The target is an ABM domain-containing protein from Paenibacillus, shown as a sequence that may cover just one domain. The binder is a 125-residue nanobody.

Target sequence: MVIIHAYFHVRTDALEAFMEQTKPLIESSTAEPGNISYALYRDVDQPNVLIMVEEWKDEQAVAIHNETPHLLQFLHQTKPLLAKPIQLKKYTVQS

Starting nanobody: EVQLQASGGGFVQPGGSLRLSCAASGYIFIFNGMGWFRQAPGKEREFVSAISWYRGGTTYYADSVKGRFTISRDNSKNTVYLQMNSLRAEDTATYYCAPVFIWDGEPLTDLFDYWGQGTQVTVSS

Structure prediction before any mutation:
């Protein structure tokens, strides 16, 4: 199992627009056969800081996701809404 | 963490050639491509070339380098190369490699802050 954390720092004036863009991303990503879960969380103390928590069956599922139109369109559309570059972290569950 | 190490720079005369290497480690598979960028002193970093990591290795080039530079990869070594031929003085810069996402033939740049150490290329007579 592969876990991905994607941290977004959204411009304060762009939060609503960013949140709207995440809806089709989450819907389409959870429909991918290799997806276990795909959910967005907001920092309680920093309302413009959000994390996408993703769980994938394996690295191949992540590679497929990274080629999907729904992810790539989301990244293209939300880039101007961000205050900072996206930070990605990956964790592999060991057996 | 993503770790990137660019190497192979040097001093070369106009019309000469150099081959750059970028060894990547860490979470590289969470991106769909790798790119080369360059920055001359006092200028902004600019896109040079990119290659898709997973699809048949589709390549992308800035207009200024098309026909002179060739990007390639070796997935077994997590390494990307830039063969630079017919070098010109305007190619003088620090060259960086970085992960990218490629959408519809267009690399999405500046999404991430994963810049490794650069390698200096100097083209002068």
């Amino acid at each position: 199992m592969v876990i991905i954390h994607a941290y977004f720092h959204v411009r304060t004036d762009a939060l609503e627009a960013f949140m709207e863009q995440t809806k089709p991303l989450i819907e389409s990503s959870t429909a991918e056969p290799g997806n276990i879960s795909y959910a967005l969380y907001r920092d309680v103390d920093q309302p413009n800081v959000l994390i996408m928590v993703e769980e994938w069956k394996d690295e191949q599922a992540v590679a497929i996701h990274n080629e999907t139109p729904h992810l790539l369109q989301f990244l293209h559309q939300t880039k101007p809404l961000l205050a900072k570059p996206i930070q990605l972290k990956k964790y592999t569950v060991q057996s | 963490e993503v770790q990137l190490q660019a190497s192979g720079g040097g001093f070369v005369q106009p019309g000469g050639s150099l081959r750059l290497s970028c060894a990547a480690s860490g979470y590289i598979f969470i991106f769909n491509g790798m790119g080369w960028f360059r920055q001359a002193p006092g200028k902004e970093r600019e896109f040079v070339s990119a290659i898709s990591w997973y699809r048949g290795g589709t390549t992308y080039y800035a207009d200024s380098v098309k026909g002179r530079f060739t990007i390639s990869r070796d997935n077994s070594k997590n390494t990307v190369y830039l063969q630079m031929n017919s070098l010109r003085a305007e190619d003088t810069a620090t060259y960086y490699c970085a992960p990218v996402f490629i959408w519809d033939g267009e690399p999405l740049t500046d999404l991430f802050d994963y810049w490794g150490q650069g390698t200096q290329v100097t083209v002068s007579s």

The target's site spans a helical stretch from Glu59 to Lys79, a loop carrying Pro85 and Ile86, and a strand carrying Leu88 and Lys90. All three nanobody binding loops, CDR1 to CDR3, reach it. Numbering runs sequentially along each chain, without an antibody scheme.

Every structure and outcome here is computed, and none is confirmed by experiment. Each round makes replacements in the parent sequence, the best nanobody so far, which changes only when a variant outranks it.

## Round 1

With a budget only for predicted improvements, does F29W plus W103Q qualify?

Result: It doesn't; predicted binding goes down.

In the parent, Phe29 of CDR1 lies against target Glu59 and Lys90, and Trp103 of CDR3 covers target Leu72, Gln73 and His76. One ring grows while the other gives way to an amide. The variant has no reliable pose, so contacts cannot say which matters.

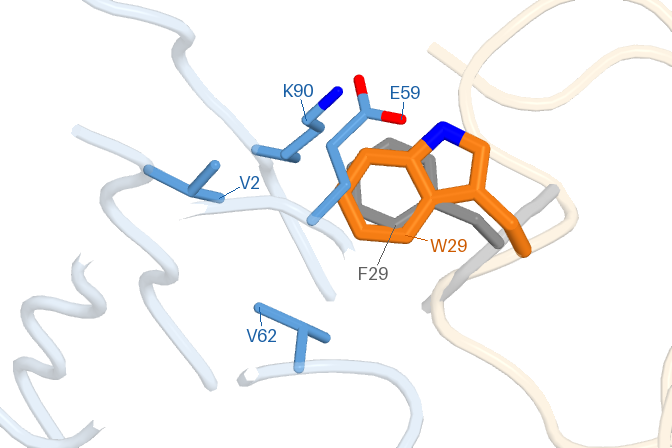
F29W beside target Val2, Glu59, Val62 and Lys90, with the old side chain gray, the new one orange and target residues blue. Here and below, any dashes link polar atoms that lie close in one sampled model; only those that persist from model to model count as bonds in the text.

## Round 2

Is the Y54D, Y114L variant predicted to bind worse than the parent sequence?

Result: Yes, worse.

Binder Tyr54 in CDR2 rests on target Ala63, and Tyr114 in CDR3 hydrogen-bonds to the backbone of target Leu88. Leucine's side chain cannot make that bond, and aspartate may bring negative charge near target Glu67. Either could hurt, but the variant's placement is uncertain.

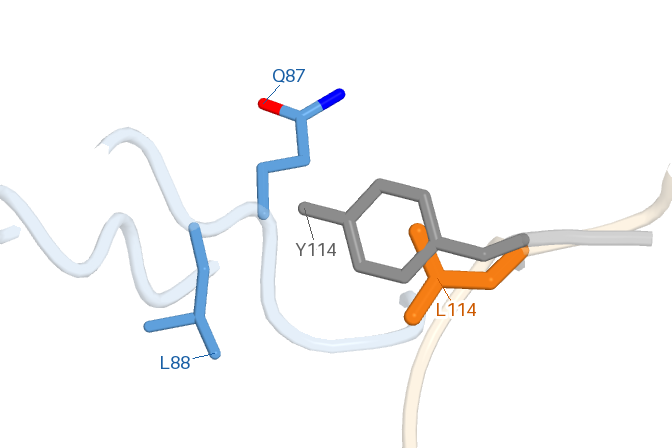
Y114L with target Gln87 and Leu88.

## Round 3

Weaker or stronger in the prediction: the binder with Y27W and S52G?

Result: Neither, so the parent stays.

In CDR1, Trp27 keeps tyrosine's contact with target Lys90 and adds Leu88. In CDR2, Gly52 drops serine's faint touch on target Glu67. Binder Tyr54 gains Glu67 while binder Ile30 loses Lys90, so the changes may roughly cancel.

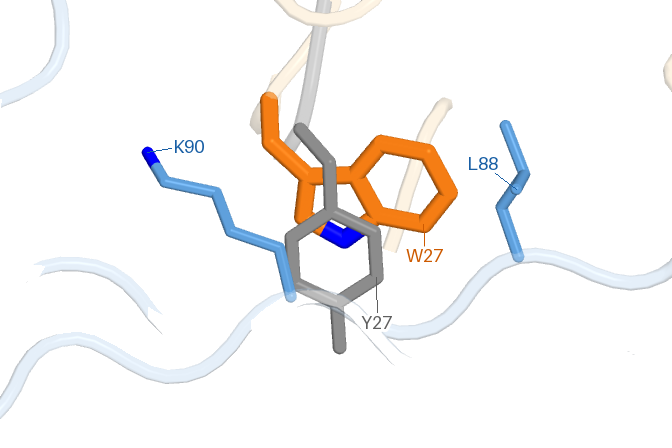
Y27W with target Leu88 and Lys90.

## Round 4

Does W103D plus L111F earn a place in a budget reserved for predicted gains?

Result: It doesn't; modelled binding falls.

Binder Leu111 in CDR3 nestles against target Leu75 and Lys79 and pairs backbone to backbone with target Ile86. Phenylalanine might crowd that spot, while Asp103 gives up a broad ring. With no dependable pose, the cause stays open.

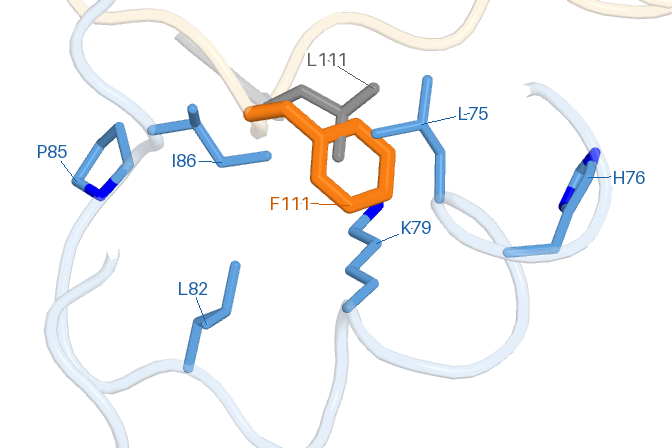
L111F among target Leu75, His76, Lys79, Leu82, Pro85 and Ile86.

## Round 5

Is the L108G, L111F variant expected to bind worse than the parent?

Result: Yes, far worse.

Binder Leu108 covers target Leu75 and His76. Glycine removes that hydrophobic cover and may loosen CDR3, though the model cannot place the variant with confidence. L111F now appears in two losing pairs, which makes it suspect without isolating it.

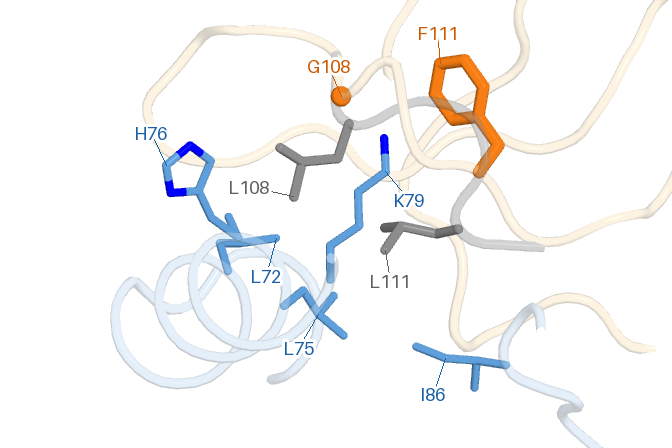
L111F and L108G laid onto the parent's pose, near target Leu72, Leu75, His76, Lys79 and Ile86.

## Round 6

Weaker or stronger, as modelled: the binder with D110S and Y114R?

Result: Much weaker.

Binder Asp110 in CDR3 only grazes target Lys79, whereas Tyr114 bonds to the target's Leu88 backbone. A flexible, charged arginine may be a poor substitute for that rigid ring and hydroxyl. No trustworthy pose emerges to check this.

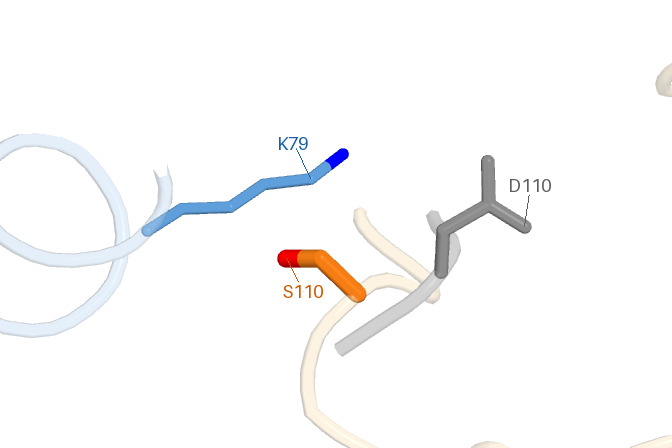
D110S laid onto the parent's pose, beside target Lys79.

## Round 7

If only predicted improvements are funded, does the trio F29I, Y54W and D110E qualify?

Result: It doesn't; predicted binding is about flat.

Binder Ile29 keeps target Glu59, loses Lys90 and makes a backbone hydrogen bond to Asn66. Binder Trp54 holds target Ala63 and adds Glu67, while Glu110 stays as marginal as aspartate. Position 29 apparently does not require a ring.

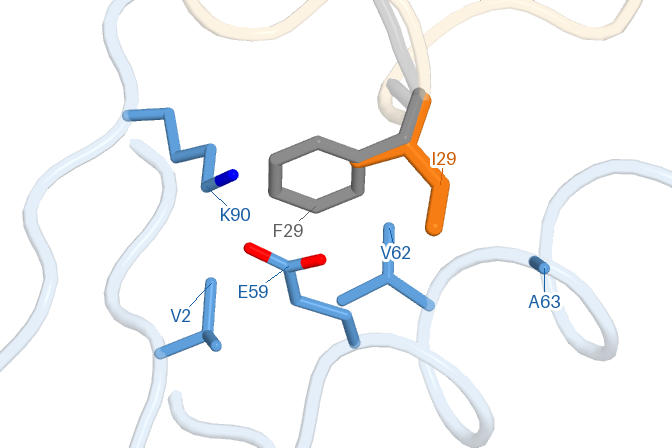
F29I near target Val2, Glu59, Val62, Ala63 and Lys90.

## Round 8

Is the I30L, W103D variant predicted to bind worse than the parent?

Result: No, it's better, and it becomes the parent sequence.

In CDR1, Leu30 keeps isoleucine's backbone bond to target Asn66 and its contact with Lys90, but trades Leu88 for Ile4. Binder Asp103 leaves target Gln73, still meets Leu72 and His76, and now hydrogen-bonds to the histidine, a natural partner for a carboxylate. Binder Tyr54 also gains target Glu67.

The two replacements share the credit. Since W103D is tolerated here, suspicion for round 4 shifts toward L111F.

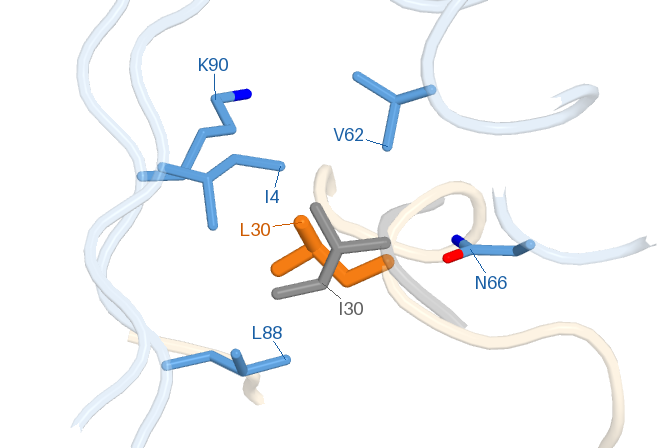
I30L among target Ile4, Val62, Asn66, Leu88 and Lys90.

## Round 9

Weaker or stronger by computation: the binder with F31I and N32Q?

Result: Weaker, so the parent stands.

Binder position 31 makes only light contact with either side chain. Binder Asn32 hydrogen-bonds to the backbone of target Asn66, but the longer glutamine loses that residue and retains only Glu67. Binder Phe29 also loses target Val2 and its backbone bond to Asn66, suggesting that CDR1 sits less snugly.

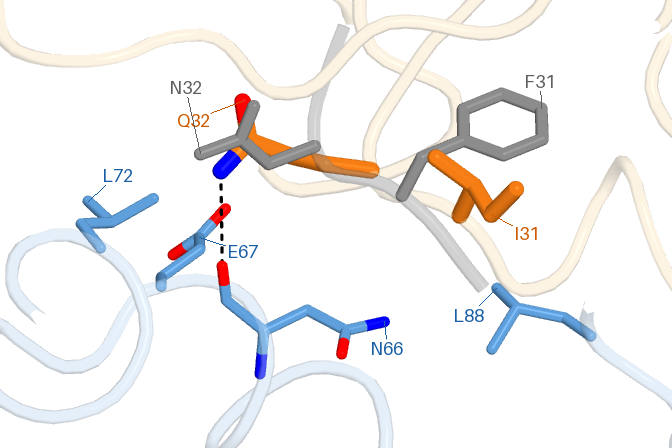
N32Q and F31I with target Asn66, Glu67, Leu72 and Leu88.

## Round 10

On a budget limited to predicted gains, does I102L plus F112Y make the cut?

Result: It doesn't; expected binding drops sharply.

In CDR3, Ile102 merely brushes target Leu72, while Phe112 lies on target Ile86 and Leu88. An added hydroxyl may be unwelcome on that hydrophobic patch, or Leu102 may reshape the loop. The pose is too uncertain to decide.

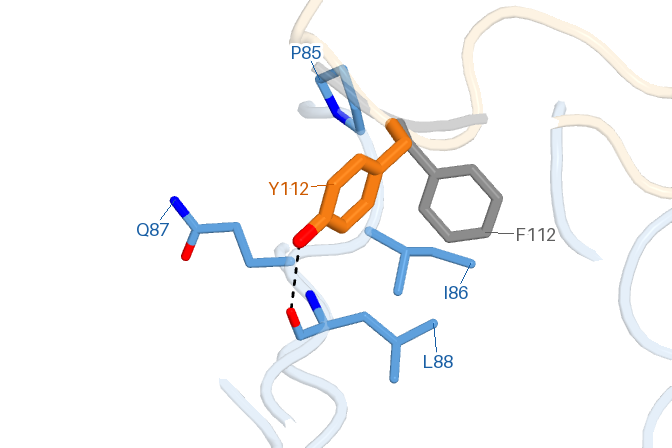
F112Y with target Pro85, Ile86, Gln87 and Leu88.

## Round 11

Does the model make the F31H, T109N variant a worse binder than the parent?

Result: Yes, by a wide margin.

Binder Phe31 hardly meets target Asn66, and Thr109 bonds to target Lys79 through its backbone, which asparagine could also do. These contacts don't explain the loss, and the variant has no settled pose. Both original side chains may support loop shape.

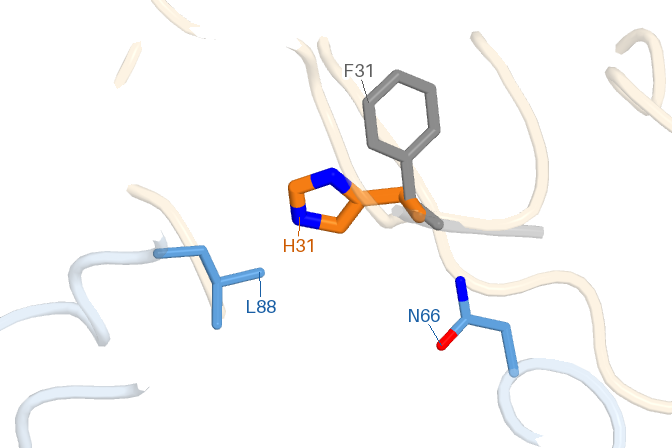
F31H near target Asn66 and Leu88.

## Round 12

Weaker or stronger in the model: the binder with S52R and D113N?

Result: Stronger, and both replacements carry forward.

Binder Ser52 has no steady contact, whereas the long, positive Arg52 forms a salt bridge with target Glu67. In CDR3, Asn113 rests on target Pro85 as aspartate does. Binder Leu108 gains target Lys79, and Tyr54 loses Glu67. The salt bridge is a plausible cause, but is not tested separately.

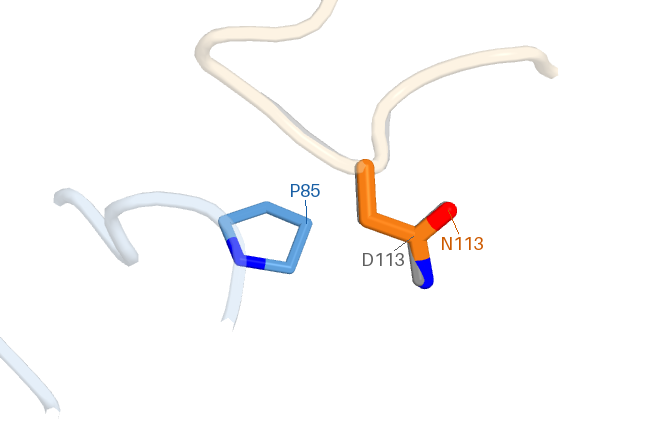
D113N against target Pro85.

## Round 13

Paying only for predicted improvements, would you take Y54H, L108V and Y114V together?

Result: No; predicted binding falls steeply.

All three binder side chains shrink. Tyr54 contacts target Ala63, Leu108 spans target Leu75, His76 and Lys79, and Tyr114 bonds to the target's Leu88 backbone. Valine shortens the reach at 108 and cannot supply the bond at 114, though no reliable pose confirms either explanation.

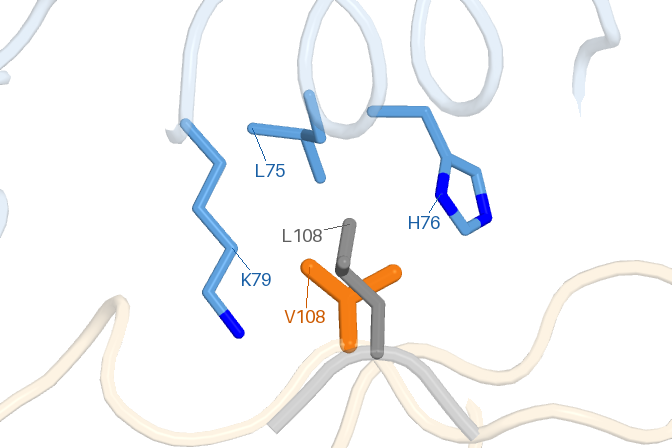
L108V with target Leu75, His76 and Lys79.

## Round 14

Is the F101Y, L111G, Y114H variant predicted to bind worse than the parent?

Result: Yes, much worse.

Binder Phe101 in CDR3 sits among target Asn66, Leu71, Leu72 and Leu75, mostly oily surroundings for a new hydroxyl. Gly111 may loosen the backbone pairing with target Ile86, and His114 may fall short of target Leu88. The variant cannot be placed reliably, so these remain possibilities.

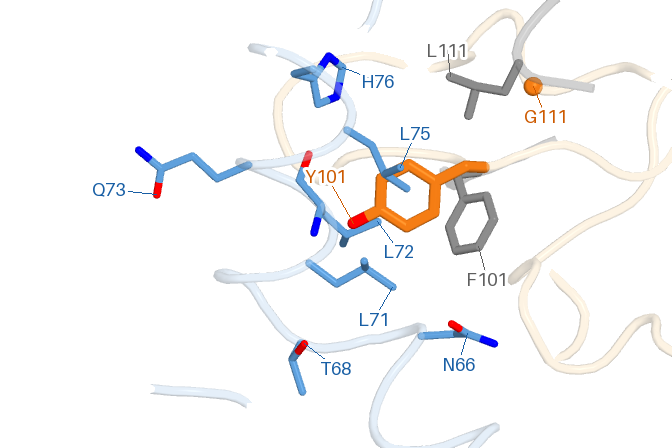
F101Y and L111G laid onto the parent's pose, near target Asn66, Leu71, Leu72, Leu75 and His76.

## Round 15

Weaker or stronger, as predicted: the binder with F29S and D110G?

Result: Neither, and the parent is kept.

Binder Ser29 swaps ring packing on target Glu59, Val62 and Lys90 for hydrogen bonds to the two charged residues, keeping its backbone bond to Asn66. Gly110 remains peripheral. Binder Leu30 gains target Leu88 and Asn32 bonds to target Glu67, but Leu108 loses target Lys79. The exchange looks even.

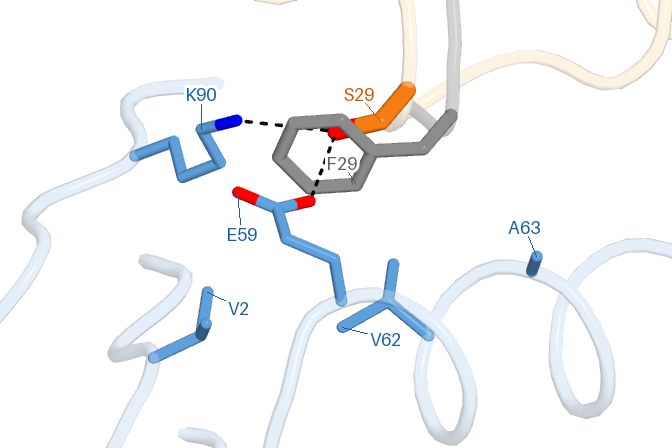
F29S near target Val2, Glu59, Val62, Ala63 and Lys90.

## Round 16

Does Y54K plus D110G qualify when only predicted gains are affordable?

Result: It doesn't; computed binding goes down.

Binder Lys54 gives up tyrosine's hold on target Ala63 and only skims Glu67, forming no salt bridge. Gly110 still grazes target Lys79, which binder Leu108 again loses. Because D110G is tolerated in round 15, the missing ring is the likelier cause.

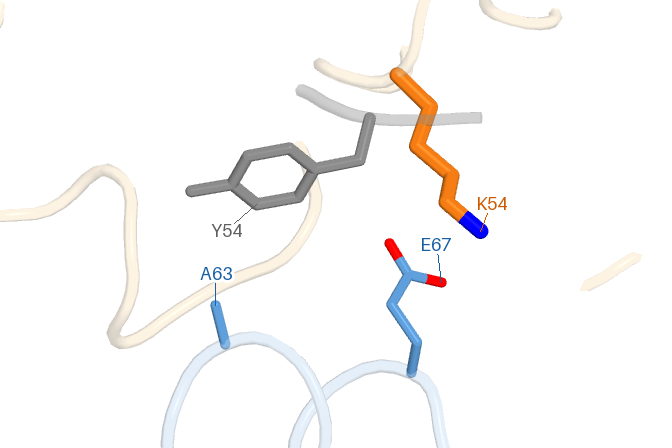
Y54K with target Ala63 and Glu67.

## Round 17

Is the Y54L, D110N, L111M variant modelled as a worse binder than the parent?

Result: Yes, worse.

Binder Met111 keeps the backbone pairing with target Ile86 and extends its packing from Lys79 to Leu75 and Ile86. Asn110 stays marginal. However, binder Leu54 scarcely reaches target Ala63 or Glu67, and Phe29 loses target Glu59, Val62 and Lys90. Those losses seem to outweigh the gain.

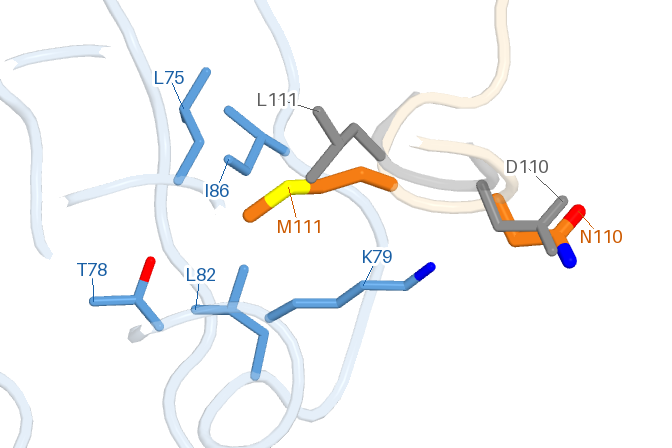
L111M and D110N near target Leu75, Thr78, Lys79, Leu82 and Ile86.

## Round 18

Weaker or stronger by prediction: the binder with F29S, G33A and D110G?

Result: Stronger, making this the new parent sequence.

Binder Ser29 again hydrogen-bonds to target Glu59 and Lys90, and Gly110 stays at the fringe. Binder Leu30 gains target Leu88 and Leu111 gains Ile86, while Arg55 loses its salt bridge to target Glu67 and Leu108 loses Lys79.

Only G33A separates this variant from round 15, so it makes the difference in this setting. Neither glycine nor alanine at this CDR1 position steadily contacts the target; alanine may instead stiffen the loop.

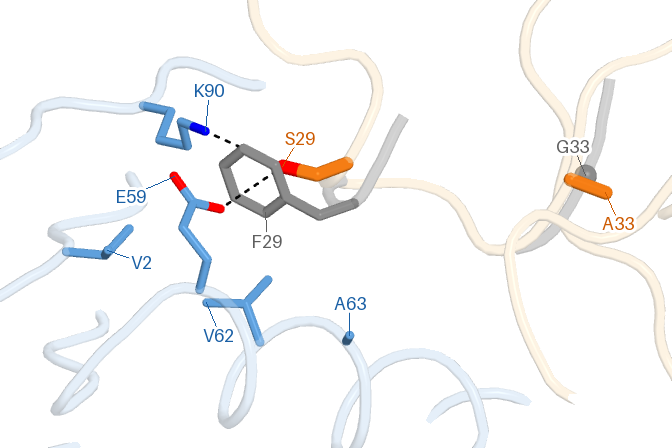
F29S and G33A with target Val2, Glu59, Val62, Ala63 and Lys90.

## Round 19

With funds only for predicted improvements, does the set S29T, R52K and F101I qualify?

Result: It doesn't; predicted binding plunges.

Binder Lys52 preserves the salt bridge to target Glu67, but Thr29 loses serine's bonds to target Glu59 and Lys90. Of phenylalanine's target partners, Ile101 retains only Leu75. Binder Asn32 also loses target Asn66, and Leu111 loses its packing on Ile86. The vacated hydrophobic patch probably contributes, though no replacement is isolated.

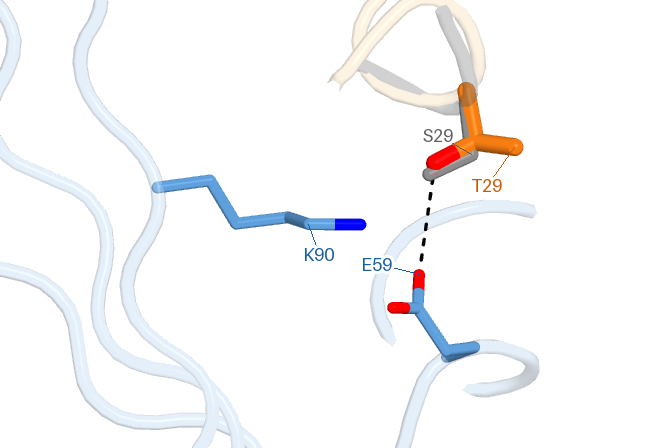
S29T with target Glu59 and Lys90.

## What the target wants

The best design comes from round 18 and carries F29S, I30L, G33A, S52R, W103D, D110G and D113N. It is predicted to bind far better than the start, with a confidently modelled interface.

Final nanobody: EVQLQASGGGFVQPGGSLRLSCAASGYISLFNAMGWFRQAPGKEREFVSAIRWYRGGTTYYADSVKGRFTISRDNSKNTVYLQMNSLRAEDTATYYCAPVFIDDGEPLTGLFNYWGQGTQVTVSS

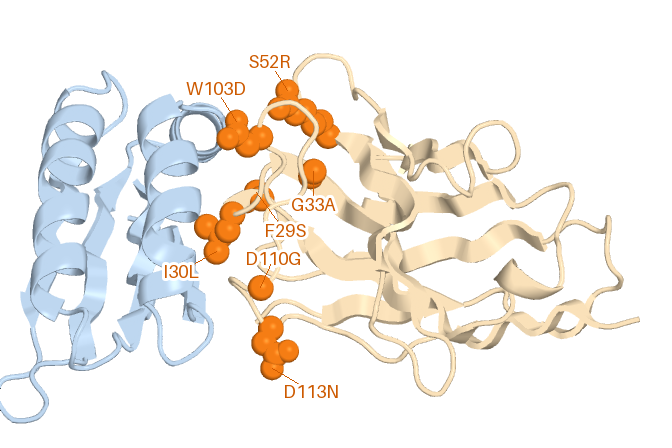
The final complex, with the target pale blue, the binder pale orange and side chains differing from the start as orange spheres.

The predictions favor a hydrophobic CDR3: Phe101 on target Leu71, Leu72 and Leu75, Leu108 on Leu75 and His76, Leu111 along Ile86, and Phe112 on Ile86 and Leu88. Binder Tyr114 adds a bond to the target's Leu88 backbone. Every variant altering these positions fares worse, although always alongside other replacements.

Around that core, they favor well-placed polar groups: binder Asp103 for target His76, Arg52 for Glu67, and Asn32 for the Asn66 backbone. CDR1 does well with Leu30 against target Ile4, Leu88 and Lys90, and with alanine at 33. Binder position 29 accepts either hydrophobic packing or serine's hydrogen bonds, and position 110 tolerates glutamate or glycine.

The predictions argue against dropping the large aromatic ring at binder position 54, replacing Phe31, lengthening Asn32, or shrinking, enlarging or adding hydroxyls to the hydrophobic residues of the CDR3 core.